The target was a DUF3764 domain-containing protein from an unclassified Synechococcus, possibly just one domain of it.

Target sequence: MSVLVMTVTTVITLKINVPFSEWVKSFDSDLGAQRHAEFGIKPLYRGVSKADRSKIVVIHQAPEGAADAFIQKYGEWISSHGVDLSTAEVGEWLEE

Starting nanobody, numbered sequentially along the chain: EVQLVESGGGLVQAGGSLRLSCVASGIDFSGVLMAWYRQPPGNERDWVATIVDDETFYADSVKGRFTVSRDNAKNTLYLQMNSLEPEDTATYYCWDILRDIWGQGTLVTVSS

Predicted complex (target, then binder):
């Protein structure tokens, strides 16, 4: 029996240096949707911290490792829309 | 060692169809995240389609015309291309995204 790449829930927190409403335009864009689909990534949630309007959370359903591959390929695009990638914290969660 | 080999390319008239194959060797075809890309003459590689498990994703330019699928018993990834247009002319590659392994490509030429 072969070992398949697992689908995980990826929770990512980041800091942004633009208003959430401006970042959302890029995240919700057609280009953003296609770039996520290229890596099999399904966005589930995007939100901003009530306590700190510069902190956001993104939740995906994605193949294990796909979020890292996505960031590696499109990191400059992500940064150009106000994300400070040095603040990224990525966790992968299983639904067992 | 792992290899991906594409086949099925050729010359086809606009409006026609082709089915491309990508055969994997050296592994069980357990790469759940596989993709097709294409490189038009003189241009960079463009994403075409992705398959993960049984779920499929397509670039807007090919939606409704191309279908990606796989047959695990044959260790083969397929791209069914219908309603071909001259703009679909390219070398087509399969890619195991997480292992970062590419095939050598198969040329598709669509004539008007």
């Amino acid at each position: 029996m072969s070992v398949l790449v697992m689908t995980v829930t990826t929770v990512i927190t980041l800091k942004i240096n633009v208003p959430f409403s401006e970042w959302v335009k890029s995240f919700d864009s057609d280009l953003g949707a296609q770039r996520h689909a290229e890596f099999g990534i399904k966005p589930l949630y995007r939100g901003v911290s009530k306590a700190d309007r510069s902190k956001i959370v993104v939740i995906h359903q994605a193949p294990e490792g796909a979020a890292d591959a996505f960031i590696q390929k499109y990191g400059e695009w992500i940064s150009s829309h106000g994300v400070d990638l040095s603040t990224a914290e990525v966790g992968e969660w299983l639904e067992e | 060692e792992v290899q991906l080999v594409e086949s099925g390319g050729g010359l086809v008239q606009a409006g026609g169809s082709l089915r491309l194959s990508c055969v994997a060797s050296g592994i069980d075809f357990s790469g759940v995240l596989m993709a097709w890309y294409r490189q038009p003459p003189g241009n960079e590689r463009d994403w075409v389609a992705t398959i993960v498990d049984d779920e499929t994703f397509y670039a807007d330019s090919v939606k409704g015309r191309f279908t990606v699928s796989r047959d695990n018993a044959k260790n083969t990834l397929y791209l069914q291309m219908n309603s071909l247009e001259p703009e679909d002319t390219a070398t087509y590659y399969c890619w195991d995204i997480l292992r970062d392994i590419w095939g050598q490509g198969t040329l598709v030429t669509v004539s008007s």

All structures and binding effects described here were predicted by computation, not measured.

The first candidate carried T50Y in the binder's CDR2, and against the starting design it lost heavily on predicted affinity. T50 had rested against the target's helix residue E38 and hydrogen-bonded to its backbone. The tyrosine variant could not be placed on the target with any confidence, so its contacts are unknown. A likely reading is that the big ring did not fit where threonine had sat so close to the helix. The starting design remained the incumbent, meaning the best so far.

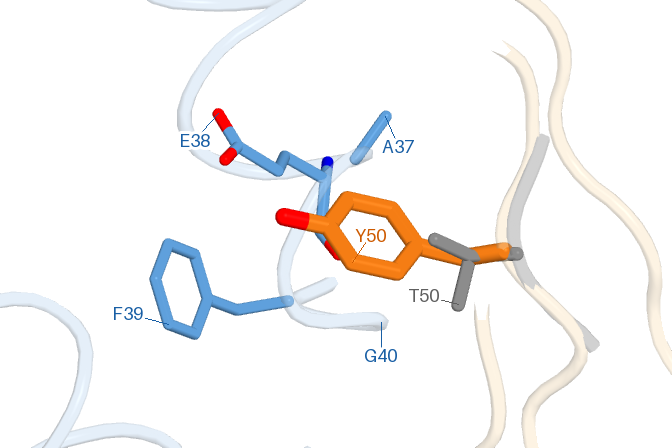
T50Y, with the variant laid onto the earlier design's pose near target A37, E38, F39 and G40, showing the old side chain in gray, the new one in orange and target residues in blue. Here and below, any dashes link polar atoms that lie close in one sampled model; the description keeps to bonds found in a majority of the models.

Introducing Y58L, also in CDR2, left predicted binding steady. The tyrosine had no consistent contact with the target, and leucine only grazed the target's Q34. There was apparently little to lose or gain by trading the ring for a branched chain, and Y58 stayed.

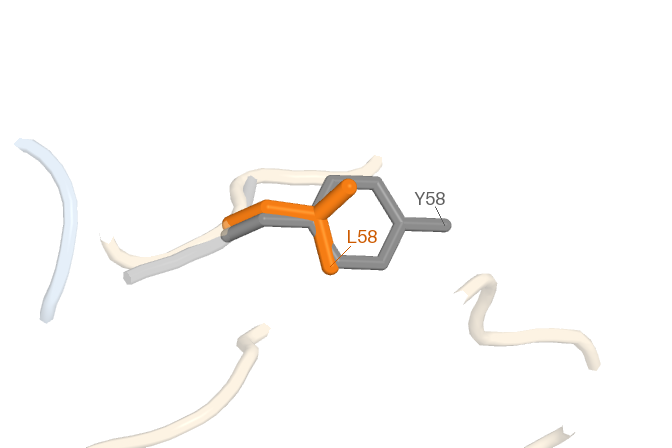
Y58L in close-up, with no target residue near enough to be drawn.

With E55V in CDR2, modelled binding got worse. The binder's E55 had formed a salt bridge with K42, on a target strand, whereas uncharged valine just brushed that lysine. A backbone hydrogen bond from binder D60 to target Q34 also disappeared. The missing charge pair was the most direct explanation, and the glutamate was kept.

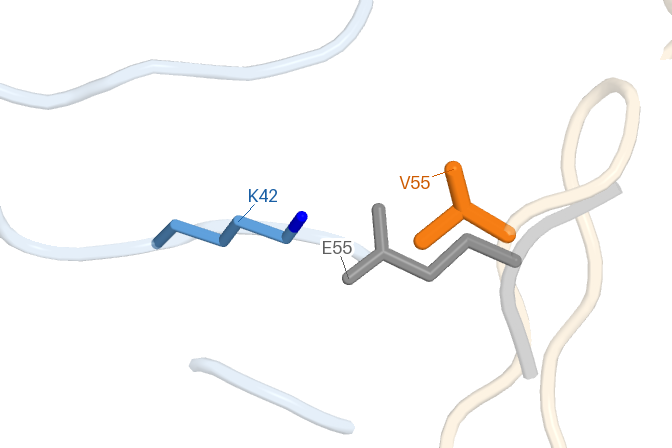
E55V beside the target's K42.

Against the incumbent, the CDR3 variant L98R lost on predicted affinity. Leucine had lain against the target's loop residues V5 and G65. Arginine made only glancing contact with target V5 and E64, forming no salt bridge with that glutamate, and the bond from binder D60 to target Q34 dropped out. The longer, positive side chain seemed to give up leucine's fit without earning anything back, so it was discarded.

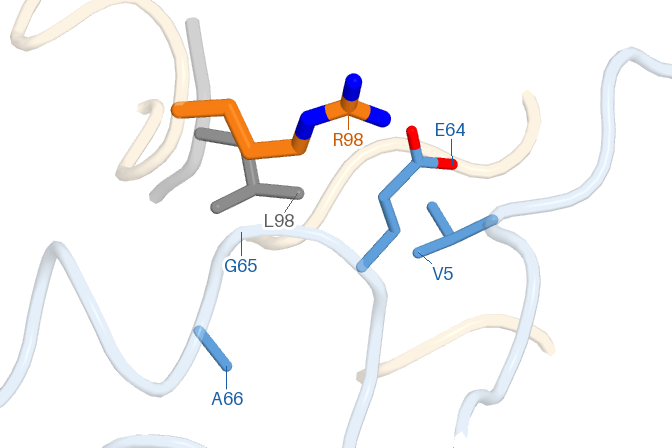
L98R with target V5, E64, G65 and A66.

Introducing I97V next door in CDR3 produced no real change in computed binding. Isoleucine had leaned on the ring of the target's F39, and valine, one carbon smaller, did the same. That carbon evidently mattered little, and the incumbent kept I97.

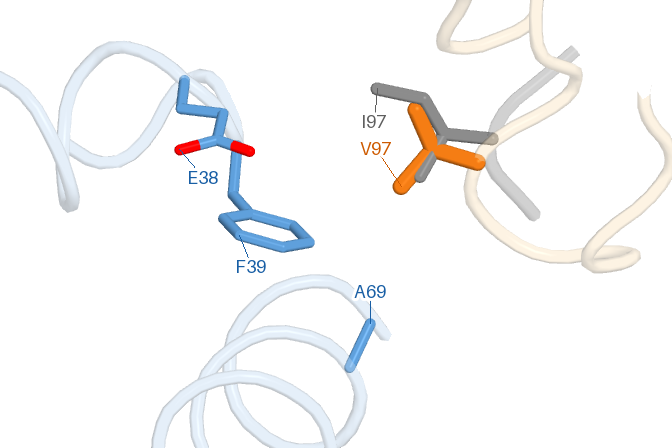
I97V with target E38, F39 and A69.

For F57Y in CDR2, predicted binding stayed where it was. Both rings lay against the target's A37 and G40, and the added hydroxyl found no hydrogen-bonding partner on the target. The bond from binder D60 to target Q34 vanished here too, without an evident penalty, which suggested it was not a major source of affinity. F57 was retained.

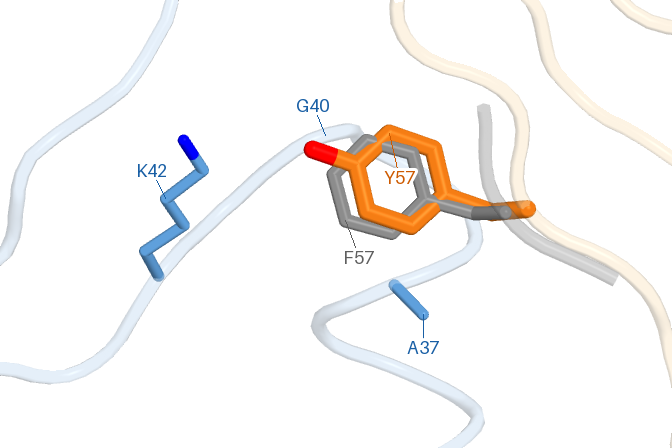
F57Y with target A37, G40 and K42.

The CDR1 variant V32G beat the incumbent on predicted affinity. Valine had only skimmed the target's V5, and glycine did likewise, so the contacts did not explain the gain. Glycine allows backbone angles that a branched residue resists and may have let the loop settle more comfortably, but that is conjecture. This candidate became the incumbent, and V32G was carried forward.

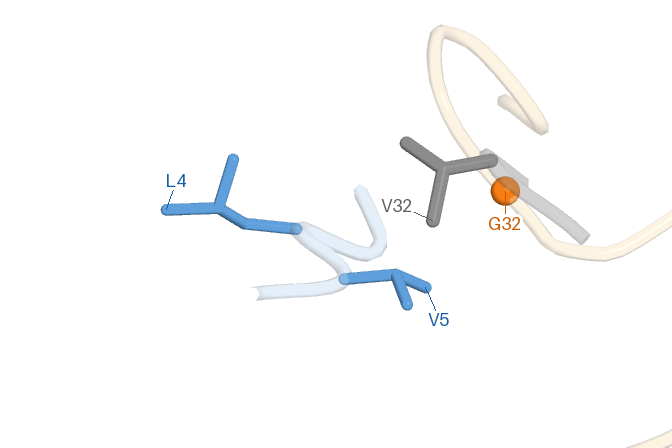
V32G near target L4 and V5.

Adding S30G in the same loop gave essentially unchanged predicted binding. Serine and glycine each made marginal contact with the target's V3. Elsewhere, binder D28 picked up a hydrogen bond to the backbone of target M1, while binder L33 lost contact with target P63. These shifts may have cancelled out, or both may have been minor. S30 stayed.

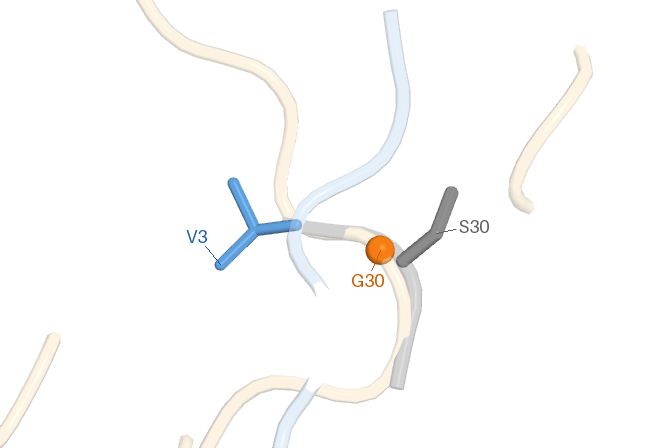
S30G near the target's V3.

When it came to E55A, modelled binding weakened. In the incumbent, the glutamate both rested against the target's K42 and formed a salt bridge with it, while alanine had no lasting target contact. Valine and alanine had now both fallen short here, consistent with a need for a negative charge on a side chain long enough to reach the lysine. E55 was kept again.

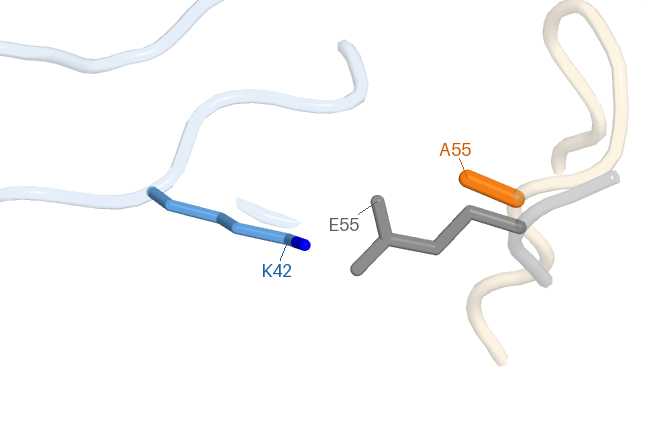
E55A beside the target's K42.

Against the incumbent, L98W lost by a wide margin on predicted affinity. Leucine had been touching the target's G65. Tryptophan spread across target L4, V5 and E64 and hydrogen-bonded to the E64 backbone, while binder L33 came away from target F39. The new contacts looked attractive in isolation, but the bulky ring may have been accommodated at the expense of the surrounding fit. As with arginine, enlarging this side chain did not pay, and leucine stayed.

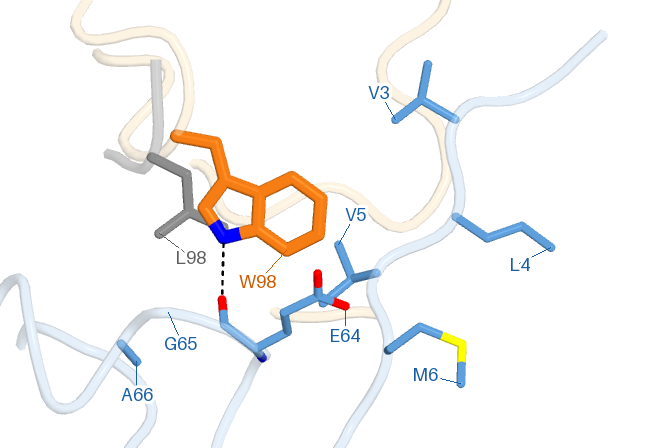
L98W with target residues V3 to M6 and E64 to A66.

Introducing D53N in CDR2 tightened predicted binding. Aspartate had only grazed the target's V5, whereas asparagine hydrogen-bonded to its backbone. The two side chains are nearly the same size, but the amide is neutral and can donate a hydrogen bond, which plausibly suited exposed backbone among greasy residues better than a carboxylate did. The gain came even though binder L33 lost contact with target F39 and binder D60 lost its bond to target Q34. D53N joined V32G in the new incumbent.

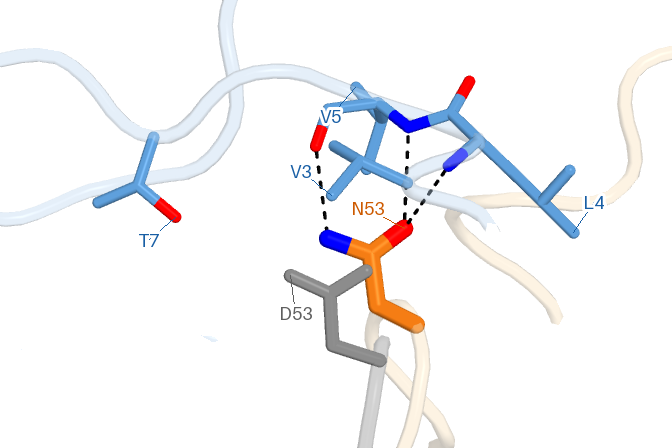
D53N with target V3, L4, V5 and T7.

With T50A, computed binding got worse. Threonine's hydrogen bond to the backbone of target E38 was gone, and alanine only brushed target A37 and E38. Binder L33 regained contact with target F39, and the framework residue Y37 traded its hydrogen bond to target K73 for simple contact. Taken with the tyrosine result, this suggested that position 50 needed both a compact shape and a well-placed hydroxyl. T50 was retained.

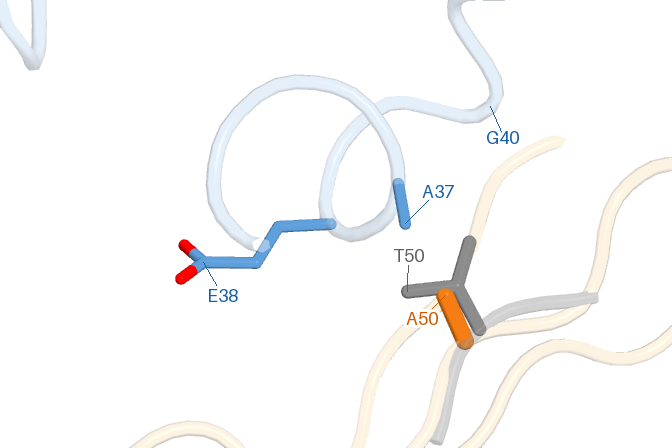
T50A with target A37, E38 and G40.

The CDR1 variant L33Y won against the incumbent on predicted affinity. Leucine's steady contact had been with the target's P63. Tyrosine kept that, extended to target V5, F39 and A66, and hydrogen-bonded to the F39 backbone. The ring probably filled out this largely hydrophobic patch while the hydroxyl supplied a polar anchor, although the two contributions were not separated. L33Y was carried forward with V32G and D53N.

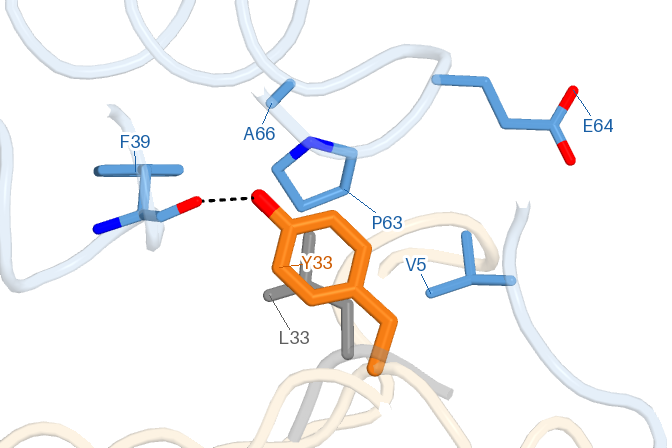
L33Y with target V5, F39, P63, E64 and A66.

Introducing L98E left modelled binding about level. Glutamate gave up leucine's contact with target G65 and only skimmed target V5. Binder E55 settled against target K42, and binder D60 touched and hydrogen-bonded to target Q34. Meanwhile, binder Y33 lost contact with target A66, binder N53 lost contact with target L4, and binder Y37 lost its bond to target K73. The tie implied that leucine's greasy contact was not essential, and that bulk, perhaps with positive charge in arginine's case, had been the earlier problem. L98 stayed.

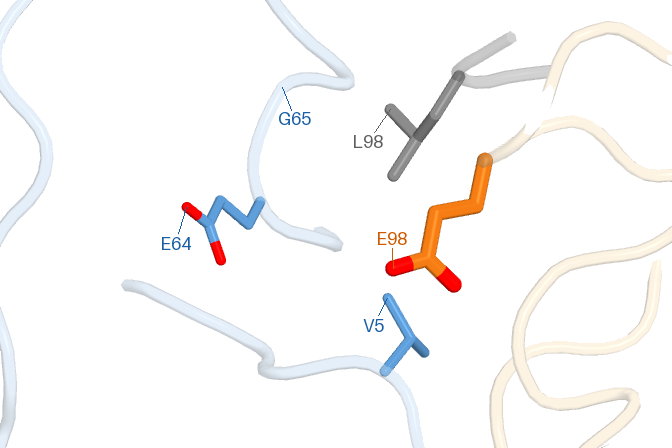
L98E with target V5, E64 and G65.

For N53Q, predicted binding declined. Glutamine preserved the hydrogen bond to the backbone of target V5, but not asparagine's close fit against target L4 and V5. The binder's framework residue N72 also lost its contact and hydrogen bond with target S2, although binder D60 regained its bond to target Q34. The extra methylene may have held the binder slightly off the target's N-terminal segment, so an amide alone was apparently not enough. N53 was kept.

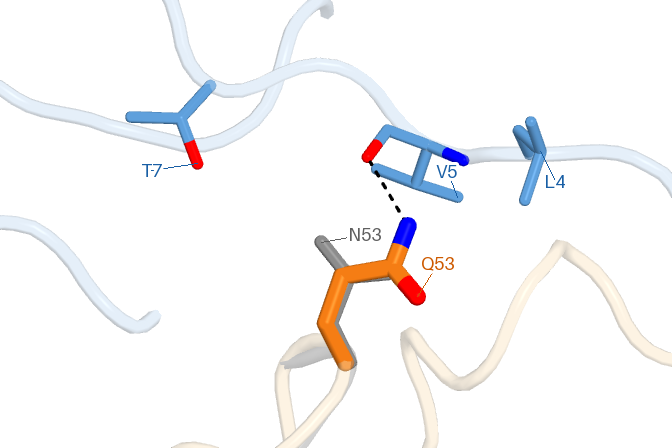
N53Q with target L4, V5 and T7.

Against the incumbent, W95F in CDR3 tied on predicted affinity. Tryptophan had touched the target's F39, while the smaller phenylalanine made no consistent target contact. The loss seemed to cost little, perhaps because binder Y33 and I97 also lay against that ring. The incumbent kept W95.

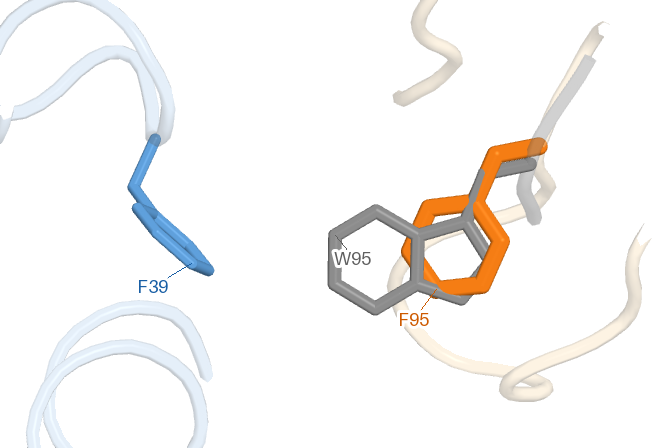
W95F near the target's F39.

Introducing Y58R made no appreciable difference to computed binding. Neither tyrosine nor arginine held any steady contact with the target. Aromatic, aliphatic and positively charged residues had now performed alike here, as expected for a side chain outside the interface. Y58 remained.

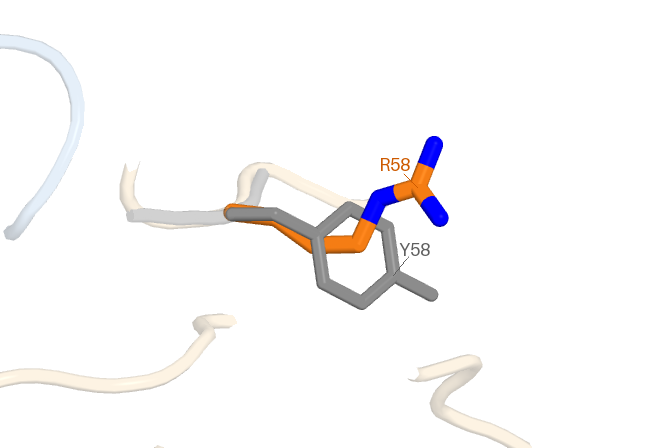
Y58R in close-up, with no target residue within drawing range.

With I97G, predicted binding stayed about where it was. Removing the side chain ended its contact with target F39. Binder E55 gained contact with target K42, and binder D60 touched and bonded to target Q34, while binder N53 left target L4 and the hydrogen bonds from binder Y37 to target K73 and binder N72 to target S2 were lost. Since valine had also tied, the side chain at 97 appeared to contribute little on balance. The mutation was not adopted.

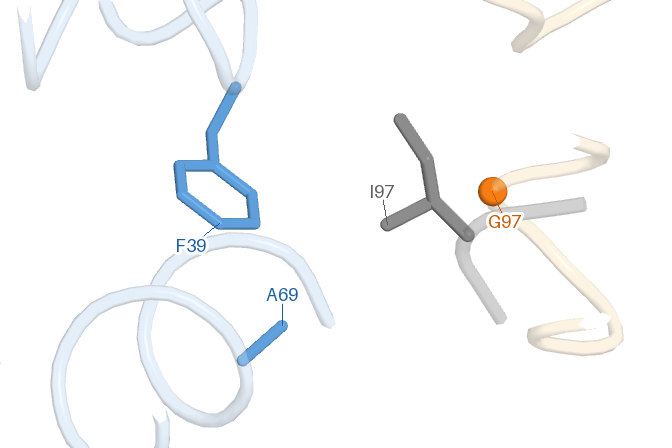
I97G near target F39 and A69.

The best design overall therefore carried V32G, L33Y and D53N. Its predicted binding was far better than that of the starting nanobody, and its interface was modelled with confidence.

Final sequence: EVQLVESGGGLVQAGGSLRLSCVASGIDFSGGYMAWYRQPPGNERDWVATIVNDETFYADSVKGRFTVSRDNAKNTLYLQMNSLEPEDTATYYCWDILRDIWGQGTLVTVSS

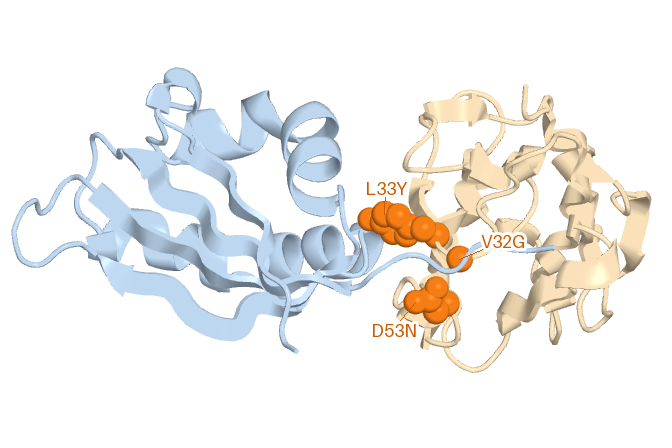
The whole final complex, with the target in pale blue, the binder in pale orange and the side chains that differ from the start as orange spheres.

For this target, the predictions favored three kinds of contact. One was hydrogen bonding to exposed target backbone from side chains of the right size: threonine at binder position 50 for E38, asparagine at 53 for V5, and tyrosine at 33 for F39. Another was aromatic coverage, by that same tyrosine, of the target's V5, F39, P63 and A66. The third was a glutamate at binder position 55 to pair with target K42. Glycine was also preferred to valine at 32, for reasons the contacts left open.

Around these, binder Y37 bonded to target E38 and K73, W47 lay on target A37 and E38, V52 on target P63, and N72 bonded to target S2, though none of those binder residues was mutated to test its worth. Either phenylalanine or tyrosine served at 57, and binder positions 30, 58, 95 and 97 tolerated the substitutions tried. The predictions argued against a large ring or alanine at 50, a charged aspartate or longer glutamine at 53, and small nonpolar residues at 55. At 98 they accepted leucine or glutamate, but disfavored arginine and especially tryptophan.